User: The target is a putative PIN family toxin component of a toxin-antitoxin system from Thermotogota, possibly one domain of it.

Target sequence: MKIVVDTNVIISGLLKPRSHPAKILNSILFGEVRTCADSRIIDEYRNVLLRDKFSFPKEDVDSLISYLESTSILVSPPPVPFKIKDPGDMPFIEVAYYLHVPVVTGNVRHFKGLQEIKIFTPTEFLIFCRGYRENLSKQERKPN

Starting minibinder: MEISVRELARILEEIAQSSDISDEERDYIESALIWLRLFLKHGGGRVSKSTLERARDVAKEVLERRQ

A model of the two together, with the target as the first chain:
């Protein structure tokens, strides 16, 4: 399962360890979900996670970013052929469109009206993942 | 005597799965486990001293309370 993860999902997962964002973050660490990114996205993760208000130790953030750099599908996508409302969303939309993968975000309003890519909330994505795994199990049972 | 990161993670996973612990303790344990799992999975990664110390303190407190 491959996704583009909005920065706020990572932040929420670290701050609220039993939340749906945290479940997604753990799925990434277990290798069940693979992130897709480019250098702009990785730089944003680093810069936002190091903000003083979150109080994450620098060593911990550096380790998380290094892991994401080493395990993500990293691309250099071209501009999309449609208008993007918020320039800050541009890297996430461009990577998701290029790779044909969904964006997972708690801030769906930023992506409202955008039909060219699939957008999930964290909750919607986890429901989608549960249904995907259940269908794989049913395929292996060989009923009529 | 210091506990290795691997042993600490194993202890915390056991506590999180079957312990009668408060929501606050569970939140802290699950938060610490994210960082310990990252360290163990990513051999070049590092866990900060403060994160390790807090994780060890929680593990000791819970284990001693069960005595």
């Amino acid at each position: 399962m491959k996704i583009v993860v909005d920065t706020n999902v990572i932040i929420s997962g670290l701050l609220k360890p039993r939340s749906h964002p945290a479940k997604i973050l753990n799925s990434i660490l277990f290798g069940e979900v693979r992130t897709c990114a480019d250098s702009r996205i990785i730089d944003e993760y680093r810069n936002v996670l190091l903000r003083d208000k979150f109080s994450f130790p620098k060593e911990d953030v550096d380790s998380l970013i290094s892991y994401l750099e080493s395990t993500s599908i990293l691309v250099s996508p071209p501009p999309v052929p449609f208008k993007i409302k918020d320039p800050g969303d541009m890297p996430f939309i461009e990577v998701a469109y290029y790779l044909h993968v969904p964006v997972v975000t708690g801030n769906v309003r930023h992506f409202k009206g955008l039909q060219e890519i699939k957008i999930f909330t964290p909750t919607e994505f986890l429901i989608f993942c549960r249904g995907y795994r259940e269908n794989l199990s049913k395929q292996e049972r060989k009923p009529n | 005597m210091e506990i290795s990161v691997r042993e600490l993670a194993r202890i915390l996973e056991e506590i999180a799965q079957s312990s009668d612990i408060s929501d606050e303790e569970r939140d802290y344990i699950e938060s610490a486990l994210i960082w310990l799992r990252l360290f163990l999975k990513h051999g070049g990664g590092r866990v900060s001293k403060s994160t390790l110390e807090r994780a060890r303190d929680v593990a000791k407190e819970v284990l001693e309370r069960r005595q």

Advisor: All structures and outcomes here are computed predictions, not laboratory measurements.

User: Would a mutant with D27G and R37Q, both in binder helix 2, be preferred over the starting design?

Advisor: No, the starting design is predicted to bind far better. Its D27 touches target P17 and forms a salt bridge with R18, while R37 hydrogen-bonds to target N26 and lies against F30. The mutant cannot be placed reliably. Losing either side chain could matter, and glycine may also loosen the helix.

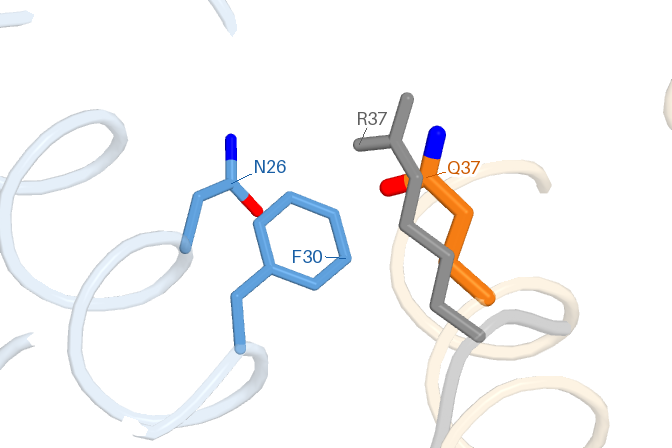
R37Q is shown near target N26 and F30, with the old side chain gray, the new one orange and target residues blue. Each close-up shows one of several predicted models, with close polar atoms joined by dashes; the text follows the consensus of the predictions, so the two can differ.

User: Are R26E and S31W, in helix 2, expected to increase affinity?

Advisor: No, a decrease is expected. Originally, R26 rests against target R18 and S31 against P17. Glutamate might seem a good partner for R18, but the mutant's position is uncertain. Tryptophan may be too bulky to replace the small serine.

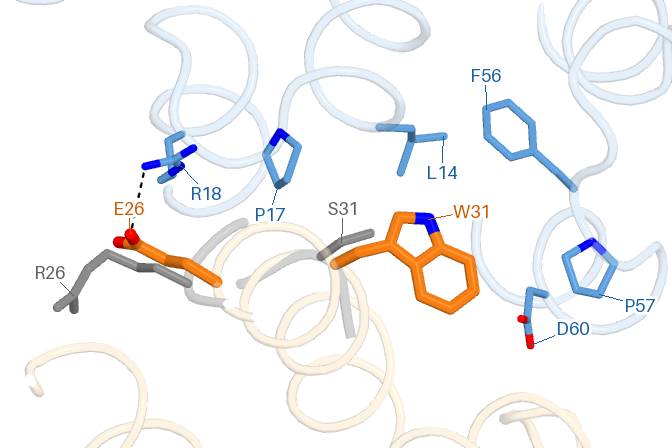
S31W and R26E are shown with target L14, P17, R18, F56, P57 and D60.

User: Say we engineer I11L into helix 1 and L38V into helix 2. Gain, loss or no real change?

Advisor: A predicted gain, making this the current lead. Position 11 has no consistent target contact either way. V38 keeps leucine's contacts with target L29, S63 and L64 but gives up Y67. A shorter hydrophobic side chain may fit better here, though I11L could contribute from within the binder.

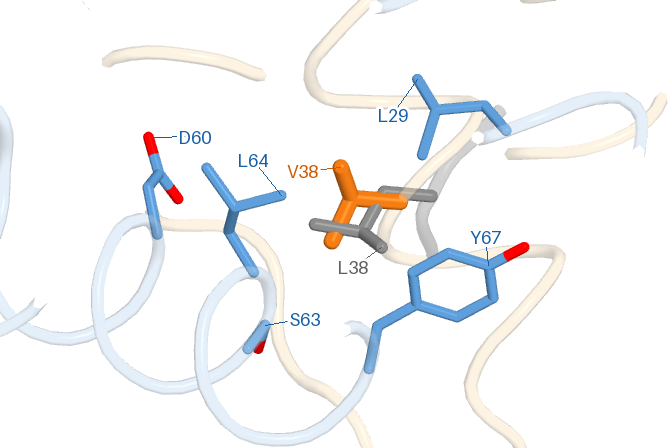
L38V is shown with target L29, D60, S63, L64 and Y67.

User: Tell me whether D23E, R26F, S31Y and K41I, all in helix 2, affect binding.

Advisor: They seem to: predicted binding weakens. E23 keeps a salt bridge to target R18, F26 still touches R18, and I41 still meets L29 and Y67. Y31, however, trades target P17 for F56. Binder I34 gains target L14 and L29, but E30 loses P17 and R18, and W35 loses F56. The large tyrosine may disturb its neighbors.

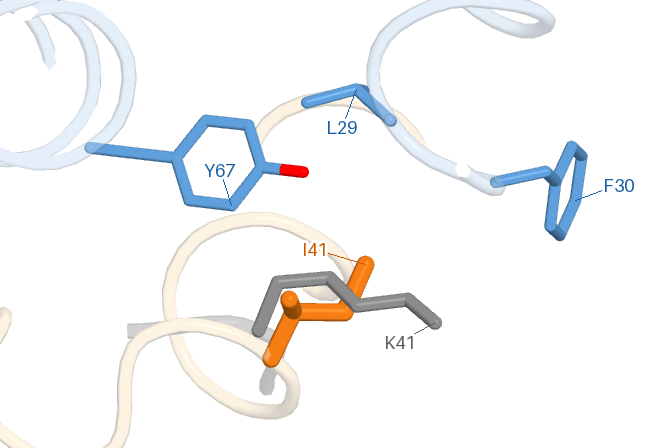
K41I is shown with target L29, F30 and Y67.

User: Would S48T, in the loop before helix 3, and K49E, in that helix, be preferred over the current lead?

Advisor: No, the current lead is predicted to bind better. S48 touches target P57 and makes both backbone and side-chain hydrogen bonds with D60. T48 only rests against E59 and D60. Binder R46 also loses its salt bridge to E59, although I34 gains P17. Position 49 has no lasting contact either way, so the lost hydrogen bonds are a plausible cause.

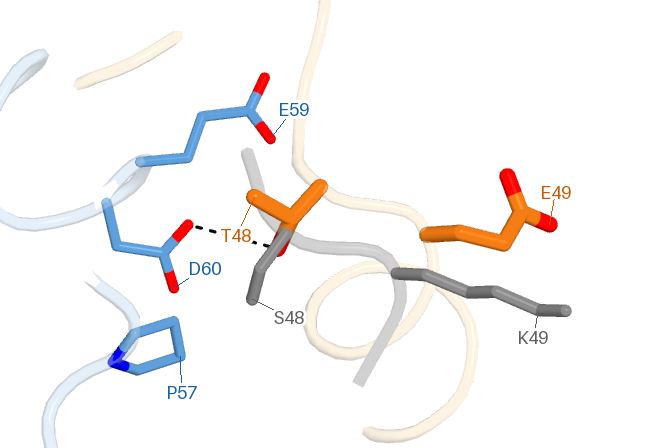
S48T and K49E are shown with target P57, E59 and D60.

User: Should R46Q, V47I and S48D in that loop, plus T51D in helix 3, raise affinity?

Advisor: No, a large decrease is expected. In the current lead, R46 pairs with target E59 and has a backbone hydrogen bond with S63. V47 grazes target D60, and S48 and T51 hydrogen-bond to it. No dependable binding mode emerges for the mutant. Removing a positive charge and adding two negative ones probably repels this acidic patch.

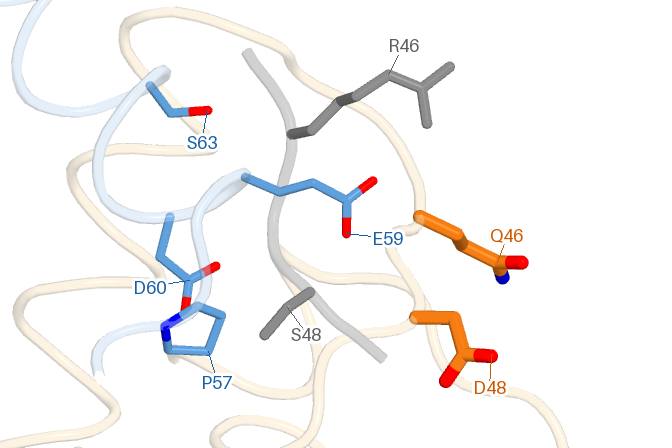
S48D and R46Q are shown with target P57, E59, D60 and S63, with the mutant laid onto the earlier design's pose.

User: Suppose we make W35F and V38I in helix 2. Gain or loss?

Advisor: A large predicted loss, with no trustworthy placement. W35 spans target L14, F56, D60 and L64, and V38 meets L29, S63 and L64. Both replacements stay hydrophobic, which suggests that shape matters too: phenylalanine may underfill its site, or isoleucine may crowd its own.

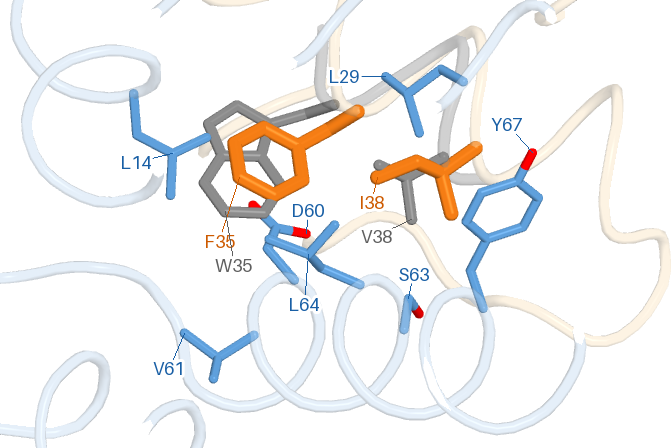
W35F and V38I are shown with target L14, L29, D60, V61, S63, L64 and Y67.

User: Do S31F in helix 2 and H42S in the following loop affect binding?

Advisor: Apparently so: modelled binding weakens. F31 touches target P17, as serine does. H42 lies against target S66 and Y67, whereas S42 only brushes S63 and Y67. Losing the ring's contact may be costly, but this is also another weaker mutant with an aromatic at 31.

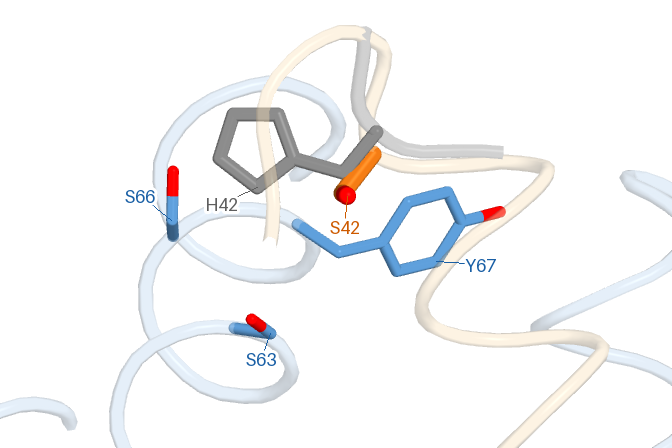
H42S is shown with target S63, S66 and Y67.

User: Would D23Q with R37F, in helix 2, be preferred over the current lead?

Advisor: No, the predictions strongly favor the current lead. D23 forms a salt bridge with target R18, and R37 hydrogen-bonds to N26 while touching F30. The mutant's pose is unresolved, but glutamine lacks the charge and phenylalanine cannot donate that hydrogen bond. Either loss could be responsible.

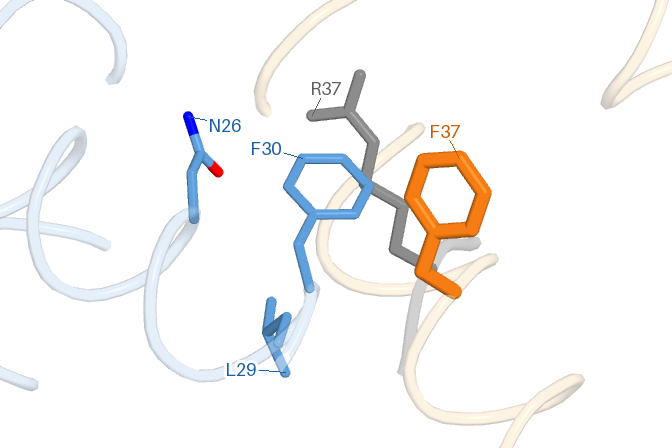
R37F is shown with target N26, L29 and F30.

User: Are the loop substitutions G45A and V47L expected to increase affinity?

Advisor: Yes, an increase is expected, and this becomes the current lead. Before and after, position 45 only skims target S63 and position 47 only skims D60, so contacts don't explain it. The substitutions might steady the loop.

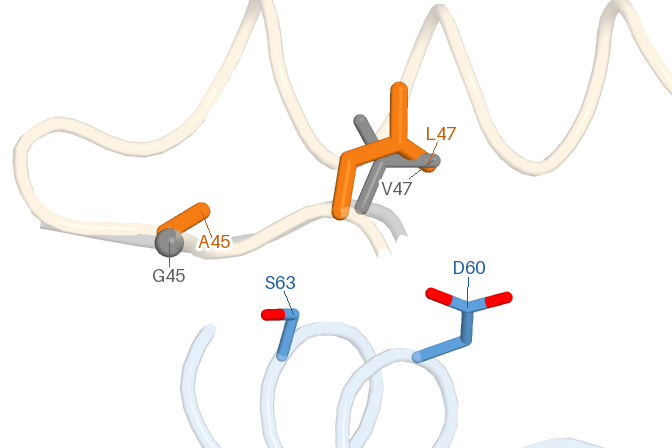
V47L and G45A are shown with target D60 and S63.

User: Say we put W35P and K41M into helix 2. Gain, loss or neither?

Advisor: A large computed loss, and the mutant has no convincing placement. K41 touches target F30 and Y67 in the current lead. The likelier cause is W35P, which removes the ring covering target L14, F56, D60 and L64 and puts a helix breaker in its place.

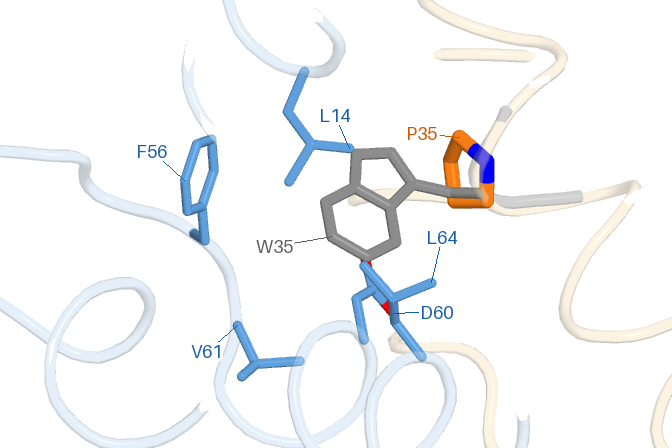
W35P is shown with target L14, F56, D60, V61 and L64.

User: Tell me whether E2N near the N-terminus, E30H and K41M in helix 2, and R46K in the loop affect binding.

Advisor: They seem to: predicted binding improves, so this is now the current lead. Position 2 makes no stable contact, and H30 touches target P17 and R18 as glutamate does. M41 keeps target F30 but loses Y67. K46 keeps the backbone hydrogen bond with S63 but loses E59, and binder D27 loses P17. These contacts don't explain the gain, and no single substitution can be credited.

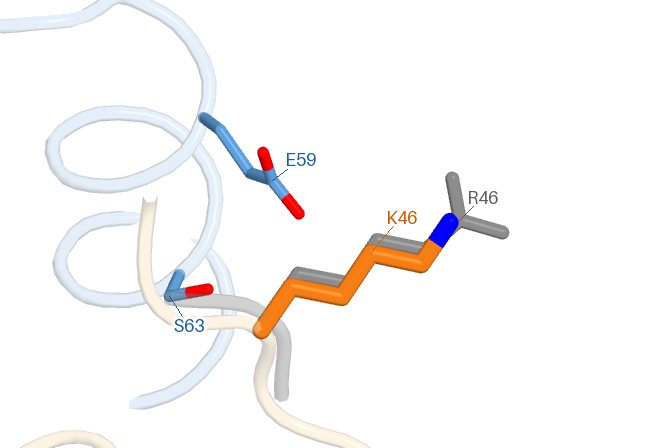
R46K is shown with target E59 and S63.

User: Would W35P with V62I, in helix 3, be preferred over the current lead?

Advisor: No, the current lead is predicted to bind far better, and the mutant's pose is uncertain. V62 has no regular target contact, which points to the loss of W35 from target L14, F56, D60 and L64.

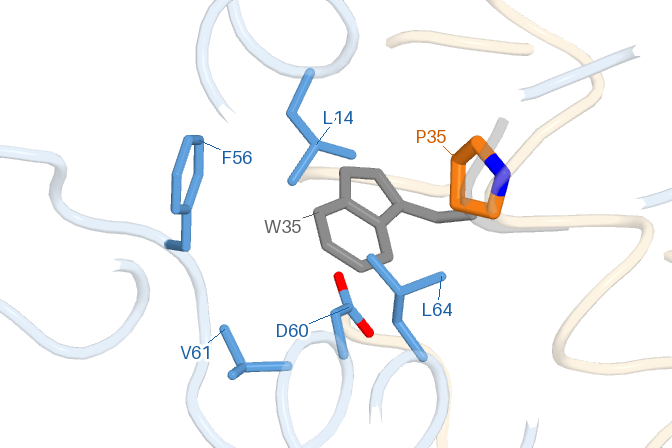
W35P is shown with target L14, F56, D60, V61 and L64.

User: Are R26Y, D27P and V38L in helix 2, with K46R in the loop, expected to increase affinity?

Advisor: No, a large decrease is expected. Y26 adds target P17 to its R18 contact, L38 regains Y67, and R46 regains E59. Binder H30 gains a hydrogen bond to the backbone of target G13 but loses R18, and S31 loses P17. P27 touches P17 but gives up the salt bridge to R18. That loss, with possible helix distortion from proline, may outweigh the added contacts.

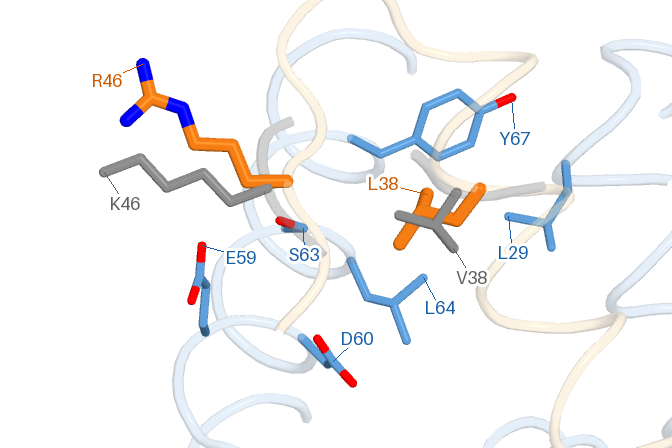
V38L and K46R are shown with target L29, E59, D60, S63, L64 and Y67.

User: Suppose we combine W35P with K46R. Gain or loss?

Advisor: A large predicted loss, without a reliable pose. K46 has a backbone hydrogen bond with target S63, which arginine also makes in earlier designs. W35P is the stronger suspect, since it strips the ring from target L14, F56 and L64 and fares badly with three different partners.

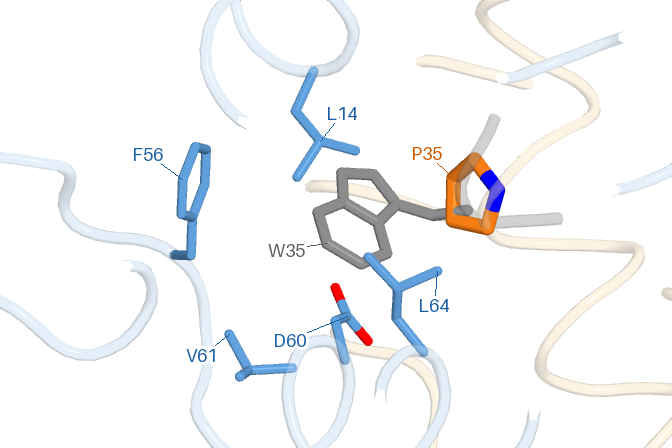
W35P is shown with target L14, F56, D60, V61 and L64.

User: Do I21V, in the loop before helix 2, and R26K affect binding?

Advisor: They don't appear to: predicted binding stays about the same, and the current lead stands. Position 21 has no persistent target contact. K26 touches target R18 without arginine's close approach of like charges, and binder D23 gains a backbone hydrogen bond with R18. Neither change yields an evident benefit.

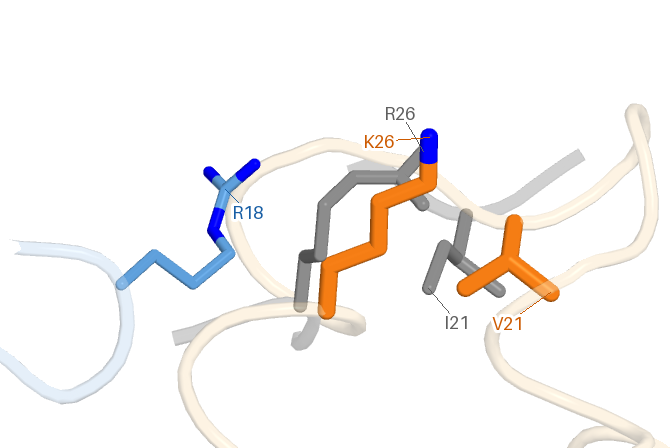
R26K and I21V are shown with target R18.

User: Would R26L in helix 2 with K46E in the loop be preferred over the current lead?

Advisor: No, the current lead is predicted to bind far better. L26 still touches target R18, now without a like charge. E46 keeps the backbone hydrogen bond with S63 but brings a negative charge against target E59. That repulsion is a likely cause, though R26L may contribute.

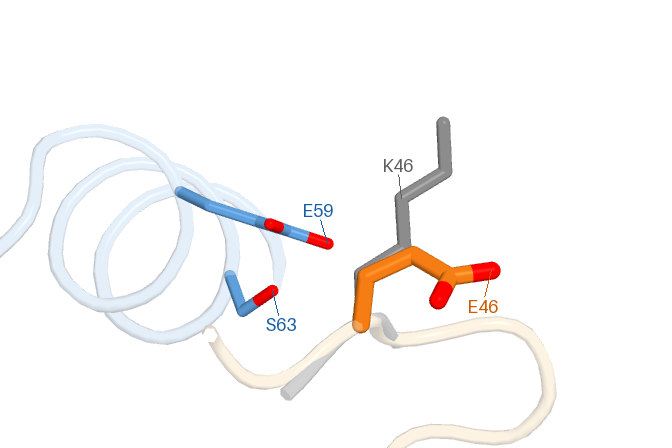
K46E is shown with target E59 and S63.

User: Should H30I and W35K, in helix 2, raise affinity?

Advisor: No, a large decrease is expected, and the mutant cannot be positioned with confidence. H30 rests on target P17 and R18, and W35 on L14, F56, D60 and L64. Lysine could in principle pair with D60, but probably cannot replace a broad ring against the hydrophobic residues.

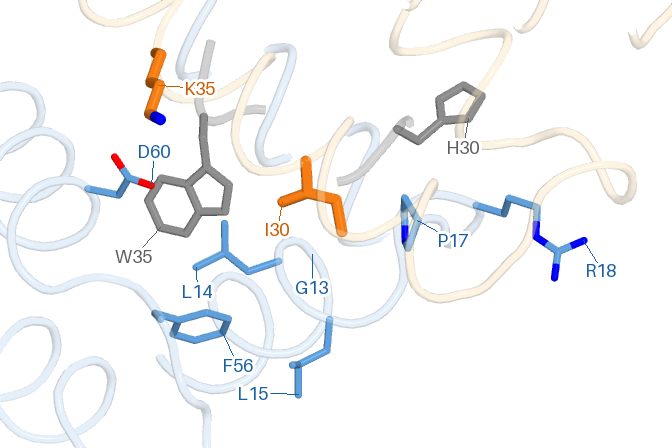
W35K and H30I are shown with target G13, L14, L15, P17, R18, F56 and D60.

User: Which design is best overall?

Advisor: The current lead, which carries E2N, I11L, E30H, L38V, K41M, G45A, R46K and V47L. It is predicted to bind far better than the starting design, with a confidently modelled interface.

Its sequence: MNISVRELARLLEEIAQSSDISDEERDYIHSALIWLRVFLMHGGAKLSKSTLERARDVAKEVLERRQ

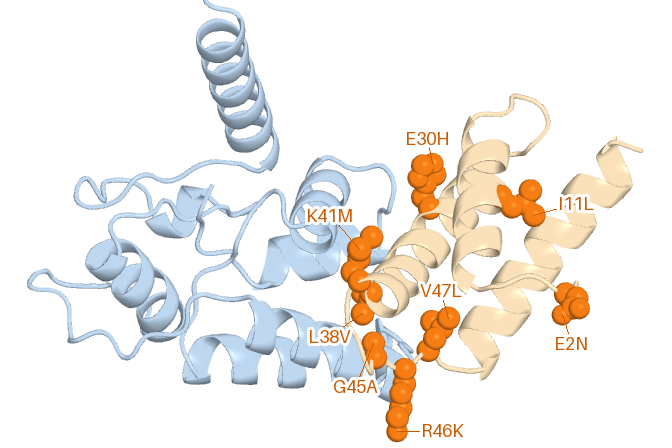
The whole final complex is shown with the target pale blue, the binder pale orange and side chains that differ from the start as orange spheres.

User: What does this target want from a binder?

Advisor: The predictions favor a hydrophobic center on helix 2: a broad W35 over target L14, F56 and L64, a compact V38 against L29 and L64, and I34 against L25. Around it, they favor an acidic D27 for target R18, a small S31 beside P17, R37 reaching N26 and F30, and the H42 ring against S66 and Y67. At the target's acidic patch, they favor hydroxyls at binder 48 and 51 for D60, specifically serine at 48, and a basic residue at 46 near E59.

They disfavor replacing W35, proline in helix 2, aromatics at 31, and negative charges facing target E59 and D60. Because every mutant combines substitutions, these preferences for individual positions remain inferences.